Q: How does a minibinder hold on to a largely helical surface where oily side chains lie among charged ones? It has to cover the former without stranding the latter away from water. The target is ribonuclease 3 from a Tissierellia bacterium, possibly just one domain of it.

Target sequence: MAMVHPSYQNEQGLKENNQRFEFLGDAVIDLIVSRYLFTHLPQREGEMSRLRAAIVCEASLSKMAKKLGLHKELLLGKGEELSQGRQRPSLLSDSFEAFIGALFMDLGLEEADRFFLHHFVEDMKEIQRGGGYIDYKSSLQIQCQKQQRLINYEVLGVSGPDHSRLYSIGLYIDGVLAATGEGTSKREAQQRAAREVLGEDSQ

Starting binder: MSDDFFFSQEEVEDIVLKILKKAMEGDFPEALEDVRDVLKRLEERAEELEKEGDEEGAKEIKVLYFGFQAIREAIRERRRRQ

Structure prediction before any mutation:
Amino acid sequence: MAMVHPSYQNEQGLKENNQRFEFLGDAVIDLIVSRYLFTHLPQREGEMSRLRAAIVCEASLSKMAKKLGLHKELLLGKGEELSQGRQRPSLLSDSFEAFIGALFMDLGLEEADRFFLHHFVEDMKEIQRGGGYIDYKSSLQIQCQKQQRLINYEVLGVSGPDHSRLYSIGLYIDGVLAATGEGTSKREAQQRAAREVLGEDSQ
Amino acid sequence: MSDDFFFSQEEVEDIVLKILKKAMEGDFPEALEDVRDVLKRLEERAEELEKEGDEEGAKEIKVLYFGFQAIREAIRERRRRQ
Repeated sequence: MAMVHPSYQNEQGLKENNQRFEFLGDAVIDLIVSRYLFTHLPQREGEMSRLRAAIVCEASLSKMAKKLGLHKELLLGKGEELSQGRQRPSLLSDSFEAFIGALFMDLGLEEADRFFLHHFVEDMKEIQRGGGYIDYKSSLQIQCQKQQRLINYEVLGVSGPDHSRLYSIGLYIDGVLAATGEGTSKREAQQRAAREVLGEDSQ
Repeated sequence: MSDDFFFSQEEVEDIVLKILKKAMEGDFPEALEDVRDVLKRLEERAEELEKEGDEEGAKEIKVLYFGFQAIREAIRERRRRQ
């Protein structure tokens, strides 16, 4: 049986196999990360679930994919037609999951676990130091919605020379100033302000 | 075969593969039922080991429990994308 055809069927079969490996990898990564967190950290069940979600989120997995050079695989279909350096996080995350899924199928859970920990333990530790919040602004907004509180961000000022702008953002909850944040962009300043509020609760 | 045999590395791999194969084939109700049954067995085993004073054994079972909870959510998420 020919293993490779330049036909439409070959592309469909490869795509379906990648999607199956993506799902398998997603589940295997969840298992590996769960074992790591339970074994190596003081356990509080709610905190562990938040930390796991942060480690396996799209942004984190896309970063891991880049460390392995998997973004080069994405050039096979559309890299030359699209703008250079297009690195969609969803595609990178899916590629990483497919890679881990294939590793599991070829070498088993023990080897996939060893590989993942060897390459990414420092990434996991950094996420742990941040408390497991994936997006401080989004997390705070969800919390405020559950409490039926209004949240608003306002620019308090912009300073610094043109090549090094510093934005100052006030974060208001129900019209009361709850925190301020500074950053080189409005988004960075907003995230830092939200981190201040969430950080006080997660110590 | 004993319940201790259920928790070997090879047994965990076999169970994970069986469950995920069902989910990959679109048999989500069956895959989720299998995960639920595994979670129930793990919970019962952890309680049994705690009653026997085997804290390290109970801890190992709880690691698997936490991991299979994650697998259940992955299956639920894949089902939602269908």

A: The binder approaches with its first and third helices. Every structure and outcome here is inferred from a model's predictions and scoring, not measured. Each step is made from, and compared with, the best design so far.

Q: What does L17F+F66T do?

A: It is a predicted loss, and neither substitution is kept. Beforehand, binder L17 in helix 1 rests against target F104, and binder F66 in helix 3 against target S34, M48 and R52. The model cannot place the variant reliably, so its contacts are unknown, and either change could be responsible.

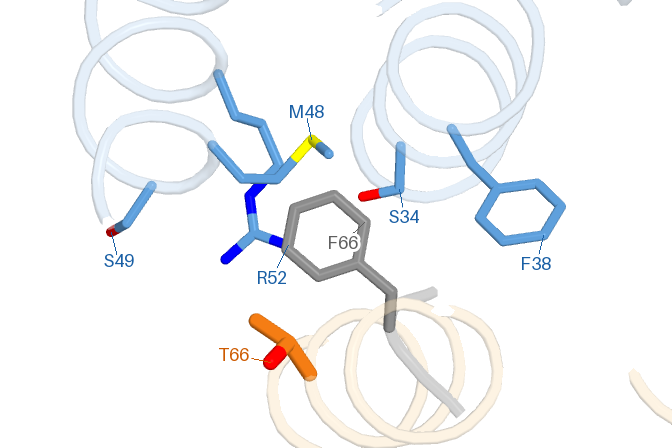
F66T is shown with target S34, F38, M48, S49 and R52, with the old side chain gray, the new one orange and target residues blue. The close-ups each come from a single predicted structure, whose polar contacts are dashed; only those that persist from model to model count as bonds in the text.

Q: And I75R, in helix 3?

A: Predicted affinity decreases, so isoleucine stays. Binder I75 lies against target F23, whereas the arginine variant has no dependable pose. A charged group is plausibly a poor substitute for hydrocarbon beside that ring.

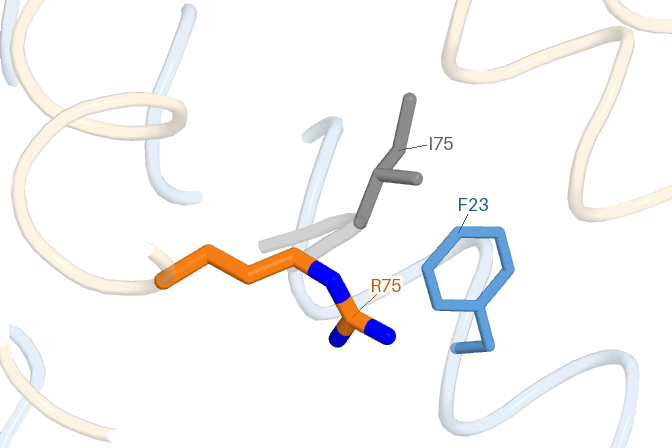
I75R is shown near target F23, with the variant laid onto the earlier design's pose.

Q: What about E13Q+M24L, both in helix 1?

A: The pair is superior by the score and is carried forward. Like the glutamate, binder Q13 touches target G108 and hydrogen-bonds to the backbone of target L109, though it no longer packs against L109. Binder L24 keeps methionine's contacts with target R20 and F23, adding target L24 and a backbone hydrogen bond to R20. Removing a charge, improving the hydrophobic fit, or both could account for the gain.

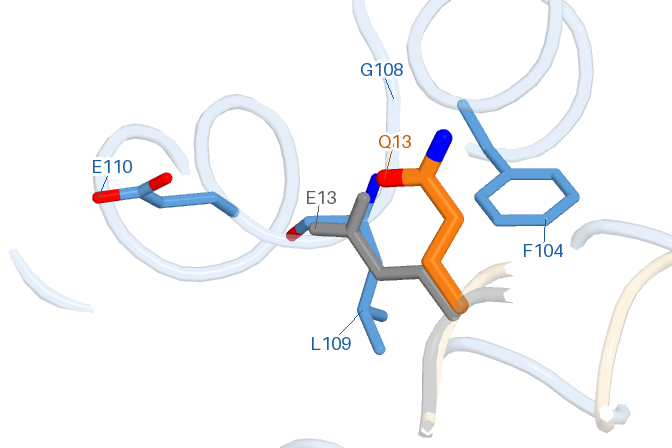
E13Q is shown with target F104, G108, L109 and E110, with the old binder laid onto the new pose.

Q: How does Q9H+F66Y fare?

A: By the model, it is less likely to bind, and it is dropped. Binder Q9 only grazes target R35 and E110, while binder F66 sits among target S34, F38, M48 and R52. Tyrosine's hydroxyl might be hard to accommodate there, but the variant's placement is uncertain and the histidine could also matter.

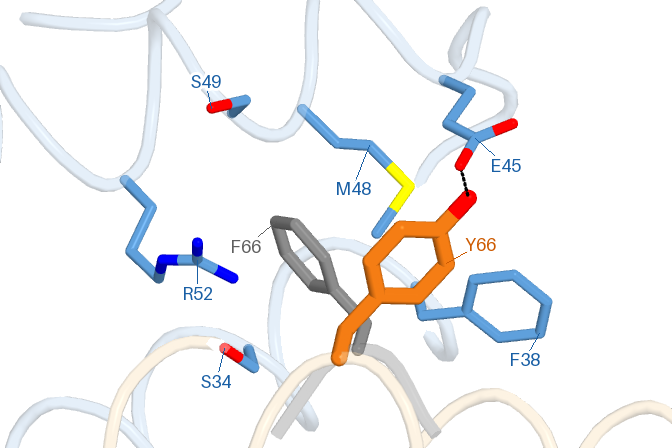
F66Y is shown with target S34, F38, E45, M48, S49 and R52.

Q: What happens with Q13I?

A: A large predicted loss follows, so glutamine remains. No trustworthy pose emerges, but isoleucine's side chain cannot replace glutamine's hydrogen bond to the backbone of target L109. That suggests this spot needs a polar partner.

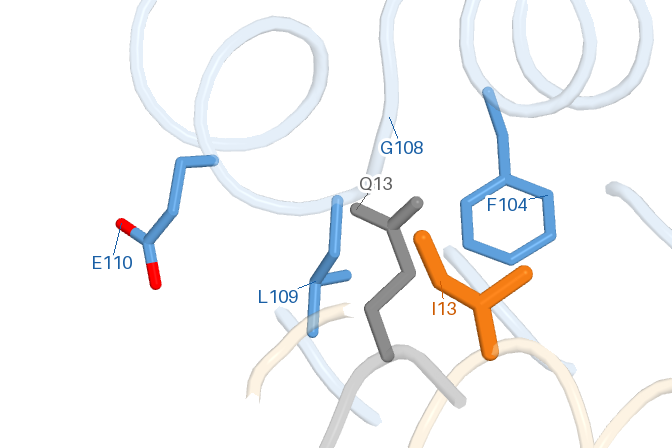
Q13I is shown with target F104, G108, L109 and E110.

Q: And E73D+R78Y, in helix 3?

A: Predicted affinity increases, and both are kept. Binder position 73 has no consistent target contact with either side chain. Binder Y78 meets target F23, as the arginine does. Elsewhere, binder I75 regains contact with F23, while binder F66 loses target S34. Pairing two aromatic rings may help, though the tyrosine's contribution is not isolated.

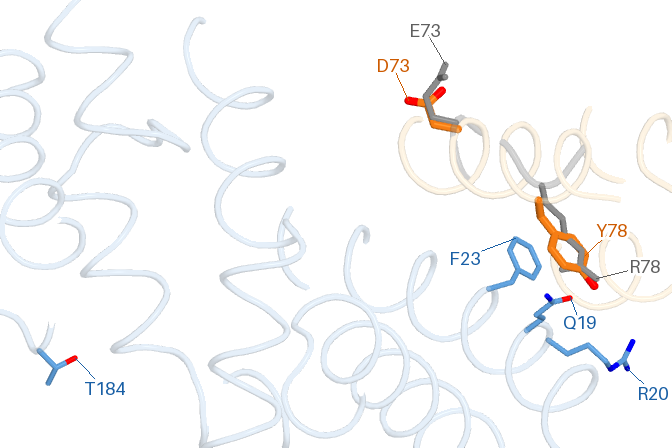
R78Y+E73D is shown with target Q19, R20, F23 and T184.

Q: What comes of V63F+F66I?

A: It is inferior by the score and is set aside. Binder V63 touches target R35 and F38, whereas F63 touches F38 and M48. Binder I66 lies against target R52 but lacks phenylalanine's contact with F38 and the backbone hydrogen bond to R52. Moving the ring a turn along helix 3 may crowd one position, underfill the other, or both.

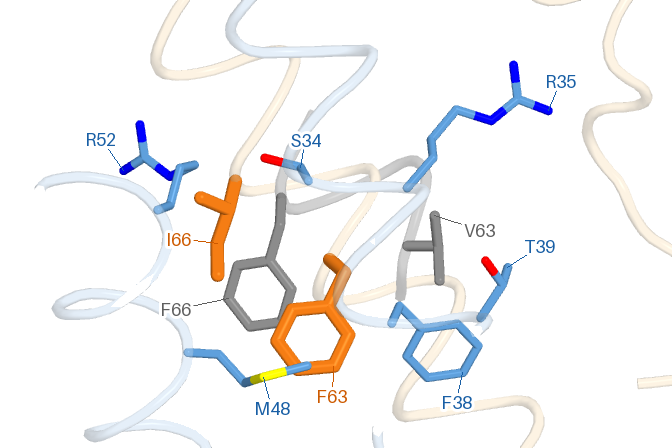
V63F+F66I is shown with target S34, R35, F38, T39, M48 and R52.

Q: How about L17K?

A: Predicted affinity decreases sharply, and leucine is retained. Binder L17 contacts target F104 and M105, while lysine reaches only F104. The likely cost is putting a charge against a hydrophobic patch, where it gives up water with little in return.

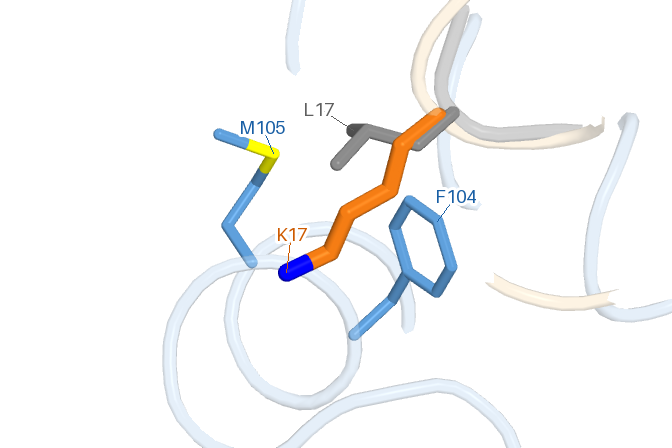
L17K is shown with target F104 and M105.

Q: What does V63G do?

A: It brings a large predicted gain and joins the best design so far. Valine presses against target R35 and F38, while glycine merely brushes them and S34. Contacts appear elsewhere: binder V16 with target F104, binder L64 with target R35, and binder F66 with target S34. Glycine usually costs a helix some stability, but here removing the side chain seems to let both binder helices settle against the target.

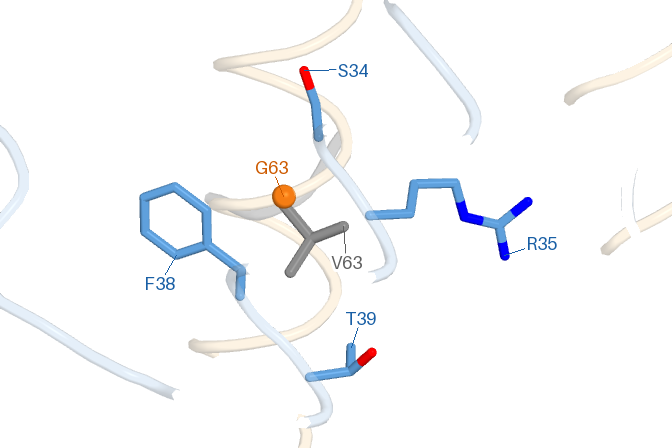
V63G is shown with target S34, R35, F38 and T39.

Q: And K59V, a turn earlier in that helix?

A: The score is essentially level, so lysine stays. Binder K59 hardly reaches target F38, whereas valine nestles against F38 and T39. The added contact brings no evident benefit.

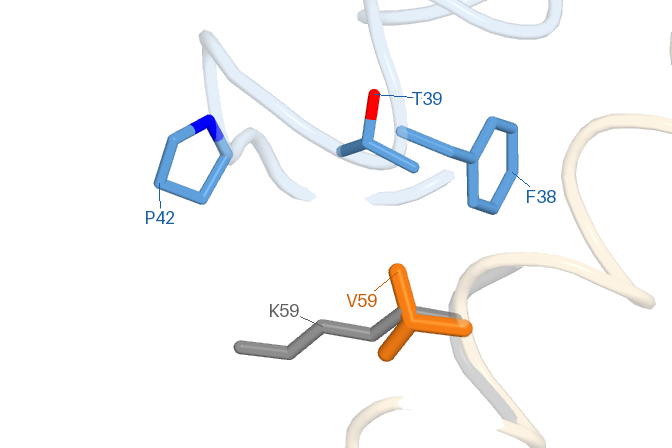
K59V is shown with target F38, T39 and P42.

Q: What is the result of G63N?

A: The variant is far inferior by the score, and glycine is kept. Where glycine makes only glancing contact, asparagine leans on target R35 and F38 and hydrogen-bonds to T39. Binder D73 also gains a salt bridge with target R52. However, binder V16 loses target F104, and binder F66 loses target S34 and S49. The new polar bonds apparently cannot repay the disturbed packing.

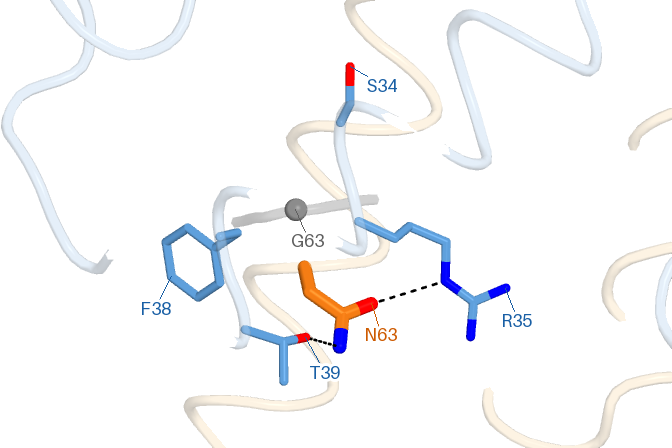
G63N is shown with target S34, R35, F38 and T39.

Q: What about Q9M, in helix 1?

A: Predicted affinity is about unchanged, and methionine is not adopted. It turns glutamine's faint contacts with target R35 and E110 into firmer ones and adds L109 and D113, while binder V16 loses target F104. These effects may cancel, or may each matter little.

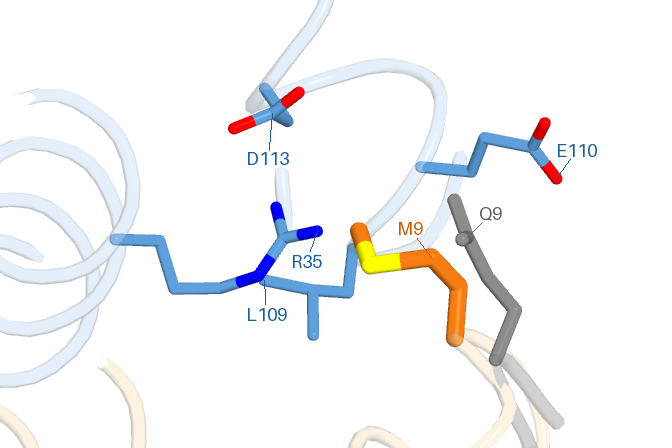
Q9M is shown with target R35, L109, E110 and D113.

Q: How does L17F+I75V compare?

A: The model finds it about as likely to bind, and it is not carried forward. Binder F17 retains leucine's contacts with target F104 and M105, and binder V75 retains isoleucine's with target F23. This hints that F66T is the costlier half of L17F+F66T, although the surrounding design differs and neither step isolates L17F.

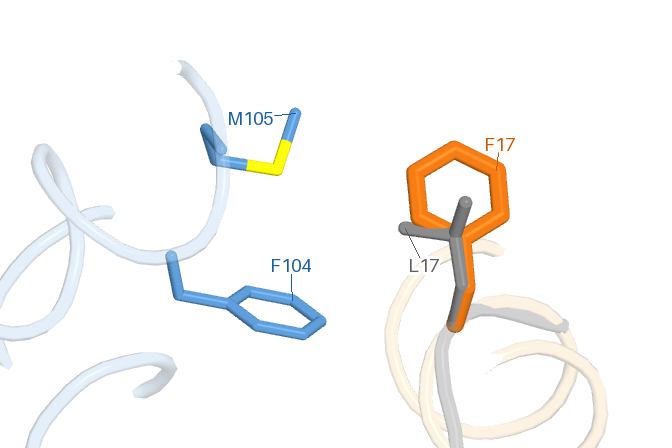
L17F is shown with target F104 and M105.

Q: And Q13W+G63E?

A: That is a large predicted loss, and both are discarded. Binder W13 still covers target G108 and L109 but lacks the hydrogen bond to the L109 backbone. Binder E63, unlike glycine, presses on target F38 and hydrogen-bonds to T39, and the contacts that V63G brings to binder V16, L64 and F66 disappear. The changes echo Q13I and G63N, but their shares cannot be separated.

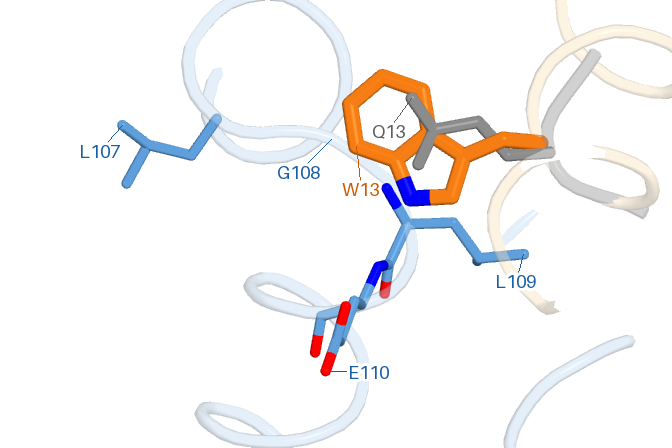
Q13W is shown with target L107, G108, L109 and E110.

Q: What does L17A do?

A: It is roughly equivalent by the score, so leucine remains. Alanine loses target M105 and only skims F104. Bulk at binder position 17 therefore seems dispensable, which supports reading L17K as a penalty for charge.

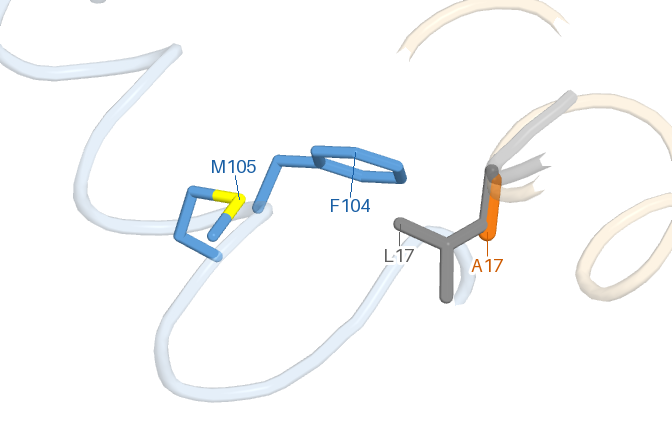
L17A is shown with target F104 and M105.

Q: Which design comes out best overall?

A: The one carrying E13Q+M24L+V63G+E73D+R78Y. It is far superior to the start by the score, and its interface is predicted with confidence.

Final binder: MSDDFFFSQEEVQDIVLKILKKALEGDFPEALEDVRDVLKRLEERAEELEKEGDEEGAKEIKGLYFGFQAIRDAIREYRRRQ

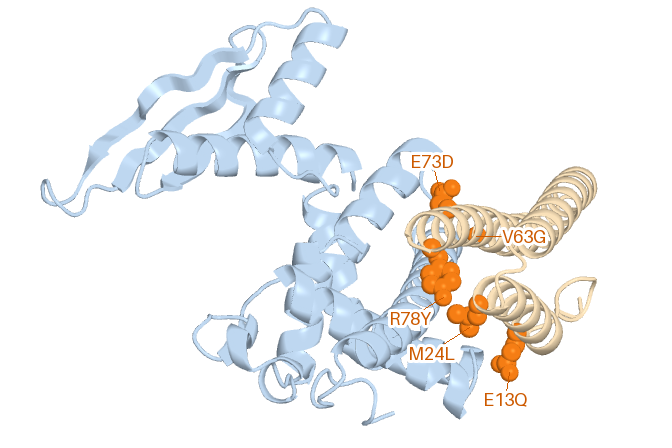
The whole final complex is shown with the target pale blue, the binder pale orange and the side chains that differ from the start as orange spheres.

Q: So what does this target want from a binder?

A: The predictions favor two closely seated helices with a mostly hydrophobic face. Binder L20, A23, L24, A74, I75 and Y78 surround target F23, and binder I71 covers target A27 and L31. Binder F66 spans target S34, F38, M48, S49 and R52. Every replacement of it accompanies a predicted loss, though always alongside another substitution. Binder V16 and L17 meet target F104, where position 17 appears to accept nonpolar side chains of quite different sizes.

The model also favors glycine at binder position 63, apparently to leave room near target R35 and F38, and a polar residue such as glutamine at binder position 13 to bond with the target's L109 backbone. It disfavors bulk at binder position 63, hydrophobic side chains at 13, and positive charge at 17 or 75. Extra contacts from binder positions 9 and 59 bring no predicted gain, so the fit of the whole face seems to matter more than how much any one side chain touches.